# Designing a minibinder against an Enterobacter universal stress protein

Our target is a universal stress protein from Enterobacter sp. SLBN-59, possibly just one domain of it.

Target sequence: MTKKILIPVDINNELLVKKLIKFVAYEEMNEDVEFHFVTVVPYFSQYDELSGSWSKQSKRYKHNKAEKKLREIVEIFSLPEDKCNYHIKEGKPKDEILACIKSLNVDLAMIPSSFPDISTYFFGSTALAVVRHAKCTVFVVR

We start from this 71-residue minibinder: MDIEVRIIKLKNDDGGDVYVLVIKVDGQELIFVDSKKDGSVEYWERLVRRFPPGVFPKEIIDEIIEKLRKL

Co-folded model of the target and the binder:
């Protein structure tokens, strides 16, 4: 049975995923895994529509730009293309990541975090929401 | 080599327990979360032996488990 691993990627902080390199390499070498990379972009605003762009074309452009950036970031893992799946979602990161965990039947979520440990083990609001509500194993790397 | 192991209990929104296993090896933190387990040492030992498998040498894994048993 193929193991499904979800990796949320912040395309505006592309270096965070470097913390996962050795863990991703290990999972890939131990066989039959699907990697699912998800990035969440903000909702398309009404002001963007009024800037003179066709709203449909503006959304498609933003989606394609996010996908291109996501694919560029993921190249750091040097994975076979057939093991990589890319997901561009619109909305709040916590909600969309939890929805992906459910809809894809994710076995493991790997979350890179740059949050400083201030002895209270607080994560960023997205990581905390995923930790508290996910129905799968969550692995946070700092 | 500096190895720390902690188990932390937090509350979720419903007042239920969320158990967090924190392992720190030479400054690298590994955090495992399971909101649906009783947080037993036996559960965490099985998890550590399987994930992250092969990332740490066996000697490190054995020391992590030894520290778990002392909690």
């Amino acid at each position: 049975m193929t193991k499904k691993i979800l990796i949320p990627v912040d395309i505006n902080n592309e270096l965070l995923v470097k913390k996962l390199i050795k863990f991703v390499a290990y999972e890939e070498m131990n066989e039959d895994v699907e990697f699912h990379f998800v990035t969440v972009v903000p909702y398309f605003s009404q002001y963007d529509e009024l800037s003179g762009s066709w709203s449909k074309q503006s959304k498609r452009y933003k989606h394609n730009k996010a996908e291109k950036k996501l694919r560029e970031i993921v190249e750091i893992f040097s994975l076979p293309e057939d093991k990589c799946n890319y997901h561009i979602k619109e909305g709040k990161p916590k909600d969309e990541i939890l929805a992906c965990i459910k809809s894809l039947n994710v076995d493991l979520a790997m979350i890179p975090s740059s949050f400083p440990d201030i002895s209270t083990y607080f994560f960023g609001s997205t990581a905390l929401a995923v930790v508290r509500h996910a129905k799968c194993t969550v692995f946070v790397v700092r | 080599m500096d190895i720390e192991v902690r188990i932390i209990k937090l509350k979720n929104d419903d007042g239920g327990d969320v158990y967090v296993l924190v392992i720190k090896v030479d400054g690298q933190e590994l955090i495992f979360v399971d909101s649906k387990k009783d947080g037993s040492v036996e559960y965490w030992e099985r998890l550590v032996r399987r994930f992250p498998p092969g990332v740490f040498p066996k000697e490190i894994i054995d020391e992590i488990i030894e520290k778990l048993r002392k909690l």

The site centres on a target strand running from T137 to R142. Nearby, one helix presents K22, F23 and Y26, and another presents V131, R132 and H133. The binder pairs its third strand with the target's, through backbone hydrogen bonds to V138 and V140.

All structures and outcomes here are computed, and none has been confirmed by experiment. Each trial edits the best binder so far, which we call the template.

## Trial 1: K36R and R50H

Together, K36R and R50H are predicted to improve binding. In a binder loop, K36 only grazes the target's K135, whereas arginine hydrogen-bonds to that residue's backbone and lies against K135 and C136. Position 50, in the first helix, makes no lasting contact either way. Elsewhere, binder Q28 and D34 gain hydrogen bonds to target K22 and T137. Arginine's reach may help, but we cannot separate the edits. Both enter the template.

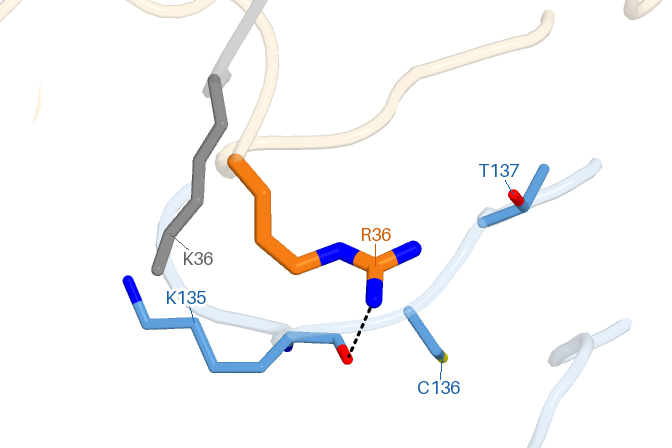
K36R beside K135, C136 and T137, with the old side chain gray, the new one orange and target residues blue. Each close-up shows one of several predicted models, with close polar atoms joined by dashes; the text counts only contacts that most of the models share.

## Trial 2: D13W

D13W is predicted to impair binding. This loop aspartate forms a salt bridge with target R132 and both hydrogen-bonds to and rests on H133. Tryptophan keeps the H133 contacts but loses the bridge, and binder V33 slips off target V138. Either loss might matter in this template, so D13 stays.

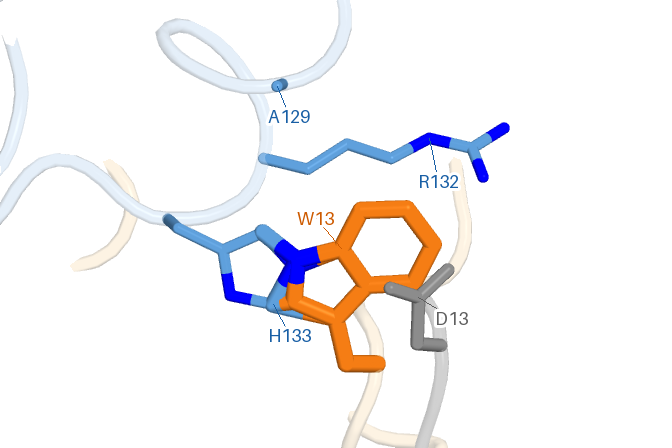
D13W with target A129, R132 and H133.

## Trial 3: G54A

The prediction for G54A is impaired binding. In the first helix, glycine brushes target Y26, while alanine finds no stable partner. Binder V33 again loses its packing against V138. The added methyl group seems to gain nothing here, and we keep glycine.

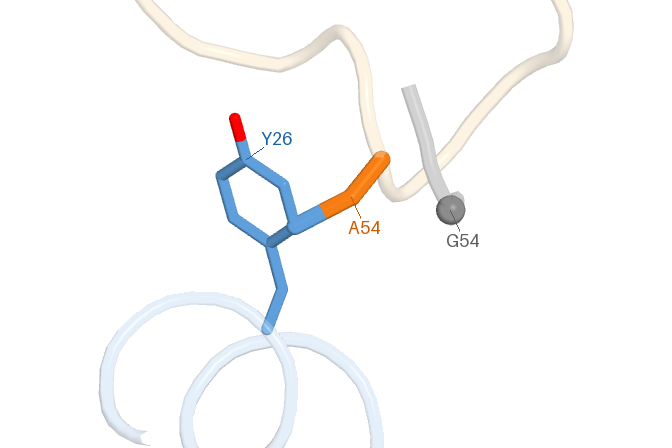
G54A near target Y26.

## Trial 4: L10A

L10A is predicted to impair binding severely, and the complex can no longer be modelled with confidence. L10, in the first strand, only skims target V131, which hardly explains so large an effect. Perhaps it supports the binder's own fold. Leucine remains.

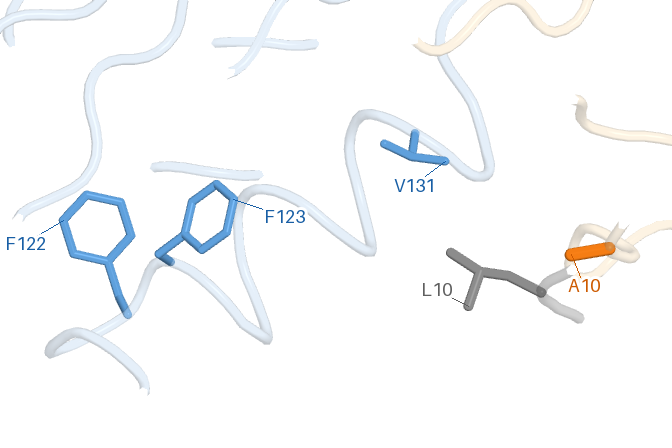
L10A with target F122, F123 and V131.

## Trial 5: L30Y

With L30Y, predicted binding improves. On the pairing strand, leucine sits against target F23, F139 and V141. Tyrosine retains F23 and F139 but not V141, and binder Q28 loses its hydrogen bond to K22. The gain comes despite these losses, perhaps because an aromatic ring suits the neighbouring phenylalanines. Y30 joins the template.

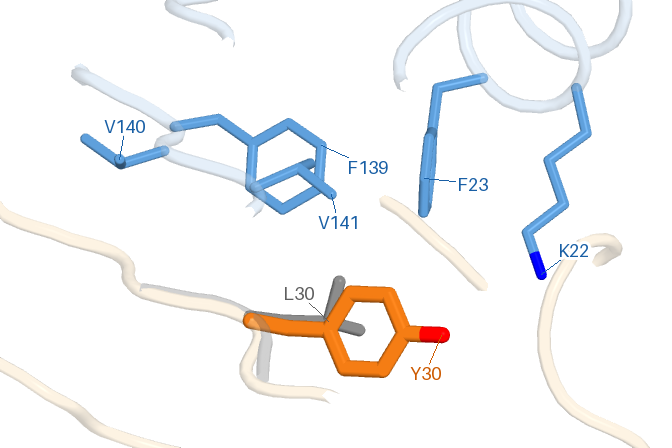
L30Y among target K22, F23, F139, V140 and V141.

## Trial 6: D13W

On the template carrying Y30, D13W leaves predicted binding about the same. Tryptophan again gives up the R132 salt bridge and holds on to H133. This time V33 loses nothing, and binder D34 gains contact with target C136. The bridge therefore looks dispensable in some settings. We keep D13.

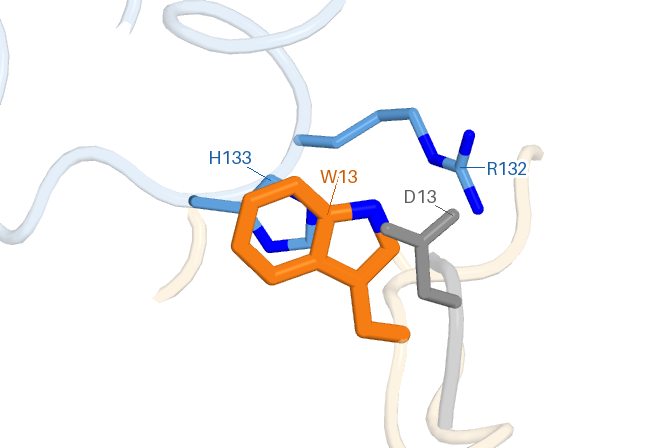
D13W beside target R132 and H133.

## Trial 7: P52L

P52L is predicted to improve binding. Proline has no persistent target contact in this template, and leucine only just reaches F23. More happens elsewhere: binder D34 settles against C136, L47 against T137, and H50 hydrogen-bonds to K3. Replacing the rigid proline may let the first helix seat differently. We carry L52 forward.

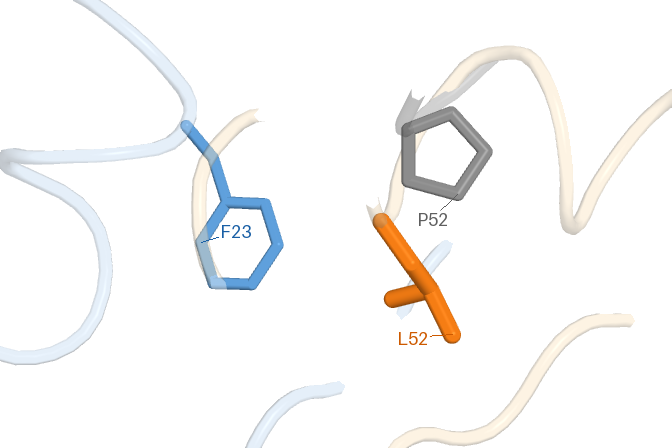
P52L near target F23.

## Trial 8: G54A

G54A is now predicted to improve binding greatly. Where glycine lightly touches target K22 and Y26, alanine nestles against F23 and Y26, and binder F51 gains contact with F139.

Recall that this edit impaired predicted binding in trial 3. Since then the template has acquired Y30 and L52, which plausibly place the helix so that a methyl group meets the aromatic rings. A54 goes into the template.

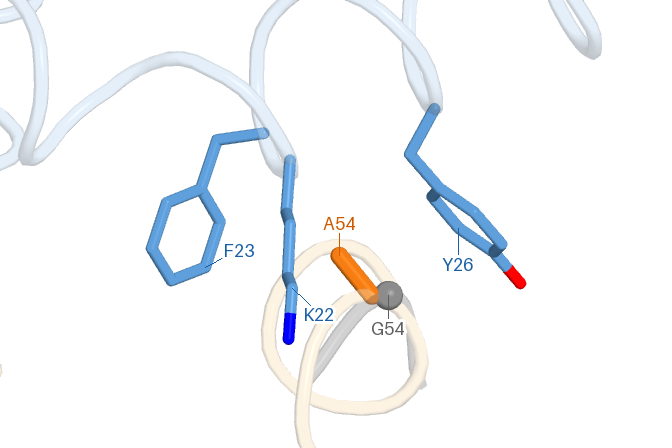
G54A with target K22, F23 and Y26.

## Trial 9: I8Y

I8Y makes little difference to predicted binding. On the first strand, isoleucine and tyrosine both lean on target Y121, while binder D34 loses its hydrogen bond to the T137 backbone. The larger ring finds no new partner, and I8 stays.

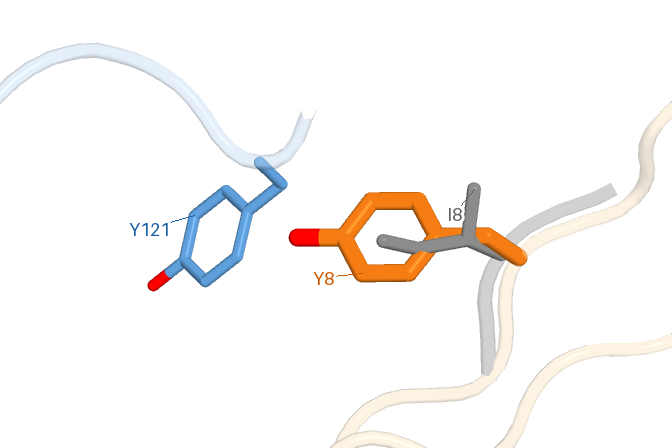
I8Y beside target Y121.

## Trial 10: R36Y

R36Y is predicted to impair binding sharply. Arginine lies along target K135 and C136, but tyrosine reaches only K135. Binder D34 also loses its packing on T137 and its hydrogen bond to that backbone. A stiff ring may disturb a loop that accommodates flexible lysine or arginine. The template retains R36.

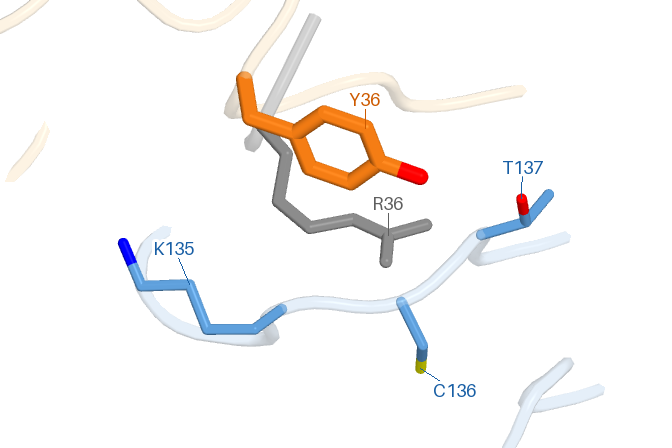
R36Y with target K135, C136 and T137.

## Trial 11: I60V

Predicted binding is essentially unchanged by I60V. Neither side chain, in the second helix, maintains contact with the target, which probably explains why trimming a carbon matters so little. We keep I60.

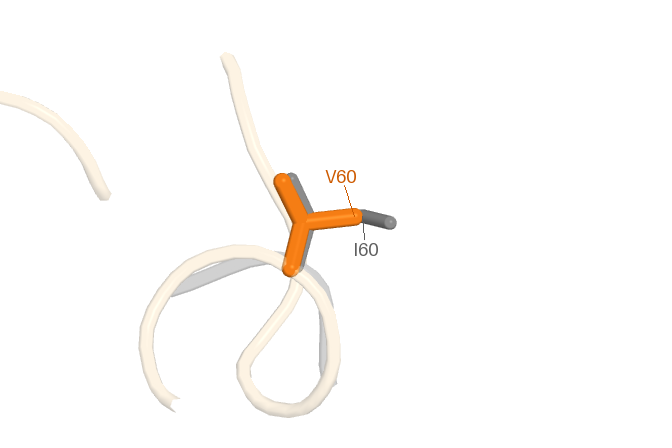
I60V, with no target residue close enough to be drawn.

## Trial 12: K24R, V33A and W44F

The combination of K24R, V33A and W44F is predicted to improve binding. On the second strand, K24 touches target I118, a contact arginine drops. On the pairing strand, alanine loses valine's packing against V138 but preserves the backbone hydrogen bond to it and the contact with V131. Position 44, in the first helix, holds no target contact before or after.

Binder V18 newly meets R132, so the sheet may settle differently, but no single edit can take the credit. All three are carried forward.

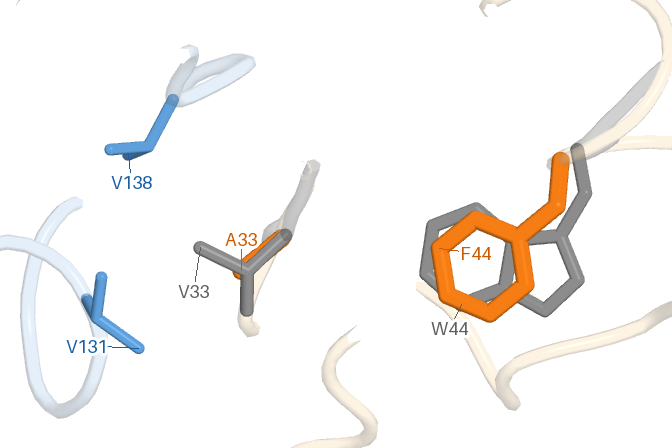
V33A and W44F, with target V131 and V138.

## Trial 13: N12S

N12S has no clear effect on predicted binding. At the end of the first strand, both polar side chains merely brush target R132 and H133, so little seems to be at stake. N12 remains.

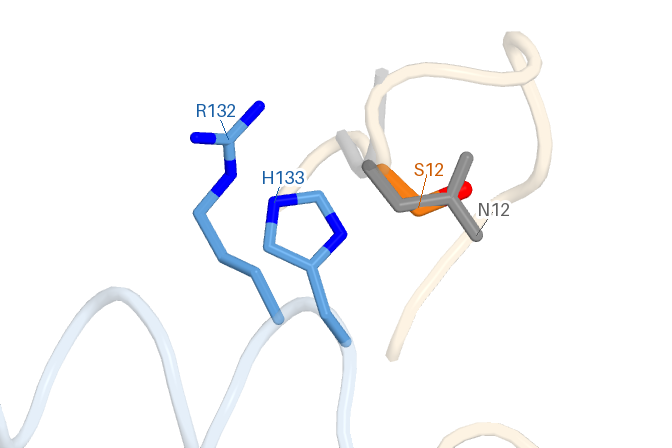
N12S near target R132 and H133.

## Trial 14: F32S and P53M

Paired, F32S and P53M are predicted to impair binding. On the pairing strand, serine trades phenylalanine's packing on target F139 for a hydrogen bond to the V138 backbone. In the helix, methionine only grazes Y26, where proline sits snugly.

Other contacts shuffle: binder Y43 and L47 let go of T137, F51 moves from E27 to T137, H50 leans on E27 and V20 reaches V131. Reduced cover of the target's aromatic rings is a plausible cause, though either edit could be responsible. We keep neither.

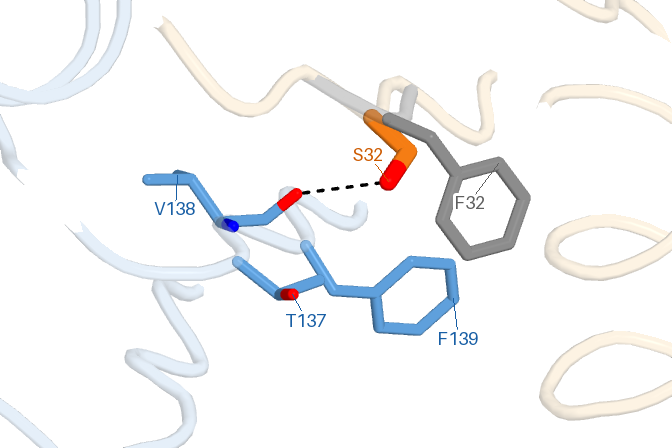
F32S with target T137, V138 and F139.

## Trial 15: I8E

With I8E, predicted binding holds roughly level. Isoleucine now rests on target Y121 and F123, while glutamate makes only glancing contact with T120 and Y121. As both tyrosine and a charged residue are tolerated, this packing appears to contribute little. The template is unchanged.

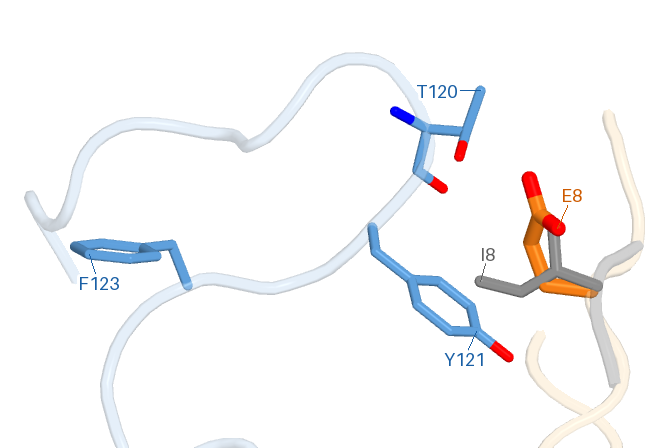
I8E near target T120, Y121 and F123.

## Trial 16: D13W and F51L

D13W with F51L leaves predicted binding much as it was. Tryptophan loses the R132 salt bridge but hydrogen-bonds to H133 and lies against it and L98. In the first helix, leucine keeps phenylalanine's contacts with target L108 and F139, though not E27. Binder V20 gains V131, and L52 gains F139. Gains and losses may cancel, and neither edit is adopted.

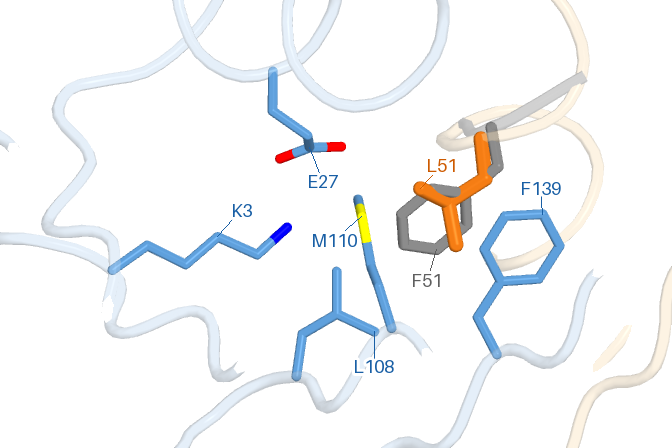
F51L with target K3, E27, L108, M110 and F139.

## Trial 17: I8F and L52M

I8F and L52M together produce no appreciable shift in predicted binding. Phenylalanine gives up isoleucine's contacts with target Y121 and F123, while methionine keeps leucine's contact with F23 and adds F139. This fits a permissive position 8, although the edits could offset each other. The template stands.

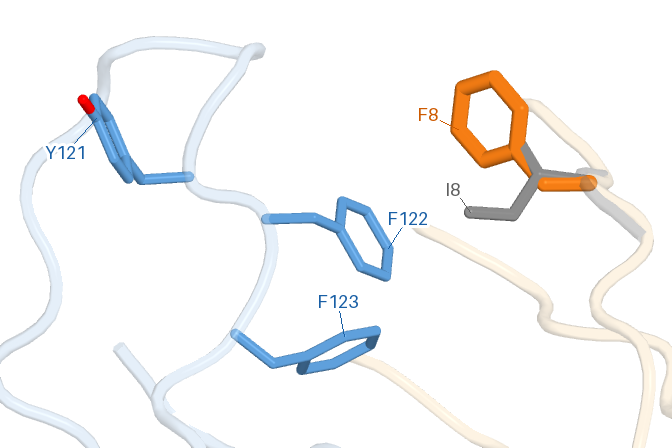
I8F with target Y121, F122 and F123.

## What this target wants

The best design is the template from trial 12, carrying K24R, L30Y, V33A, K36R, W44F, R50H, P52L and G54A. Its interface is confidently modelled, and it is predicted to bind far better than the starting design.

Final sequence: MDIEVRIIKLKNDDGGDVYVLVIRVDGQEYIFADSRKDGSVEYFERLVRHFLPAVFPKEIIDEIIEKLRKL

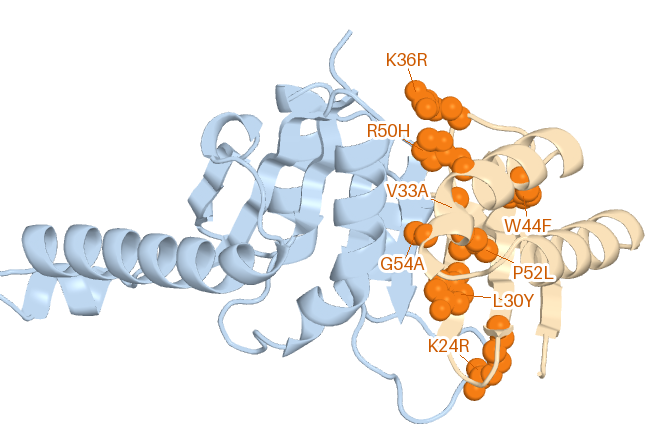
The final complex, with the target pale blue, the binder pale orange and side chains that differ from the start as orange spheres.

The predictions favor a binder strand that pairs through E29, I31 and A33 with the backbones of target R142, V140 and V138, with E29 adding a salt bridge to R142. Around it, they favor nonpolar cover for target F23, Y26 and F139. Aromatic Y30 and F32 supply this from the strand, and residues 51 to 55 from the helix, with leucine preferred to proline at 52. Alanine at 54 is favored only once its surroundings suit it.

In the binder loop, the predictions favor long, flexible R36 along target K135 and C136, with D34 hydrogen-bonding to T137. Positions 8, 12 and 60 tolerate the replacements tried. Aspartate at 13 is never bettered, though its salt bridge appears optional in later templates.

They argue against shrinking L10 to alanine, placing tyrosine at 36, or combining serine at 32 with methionine at 53.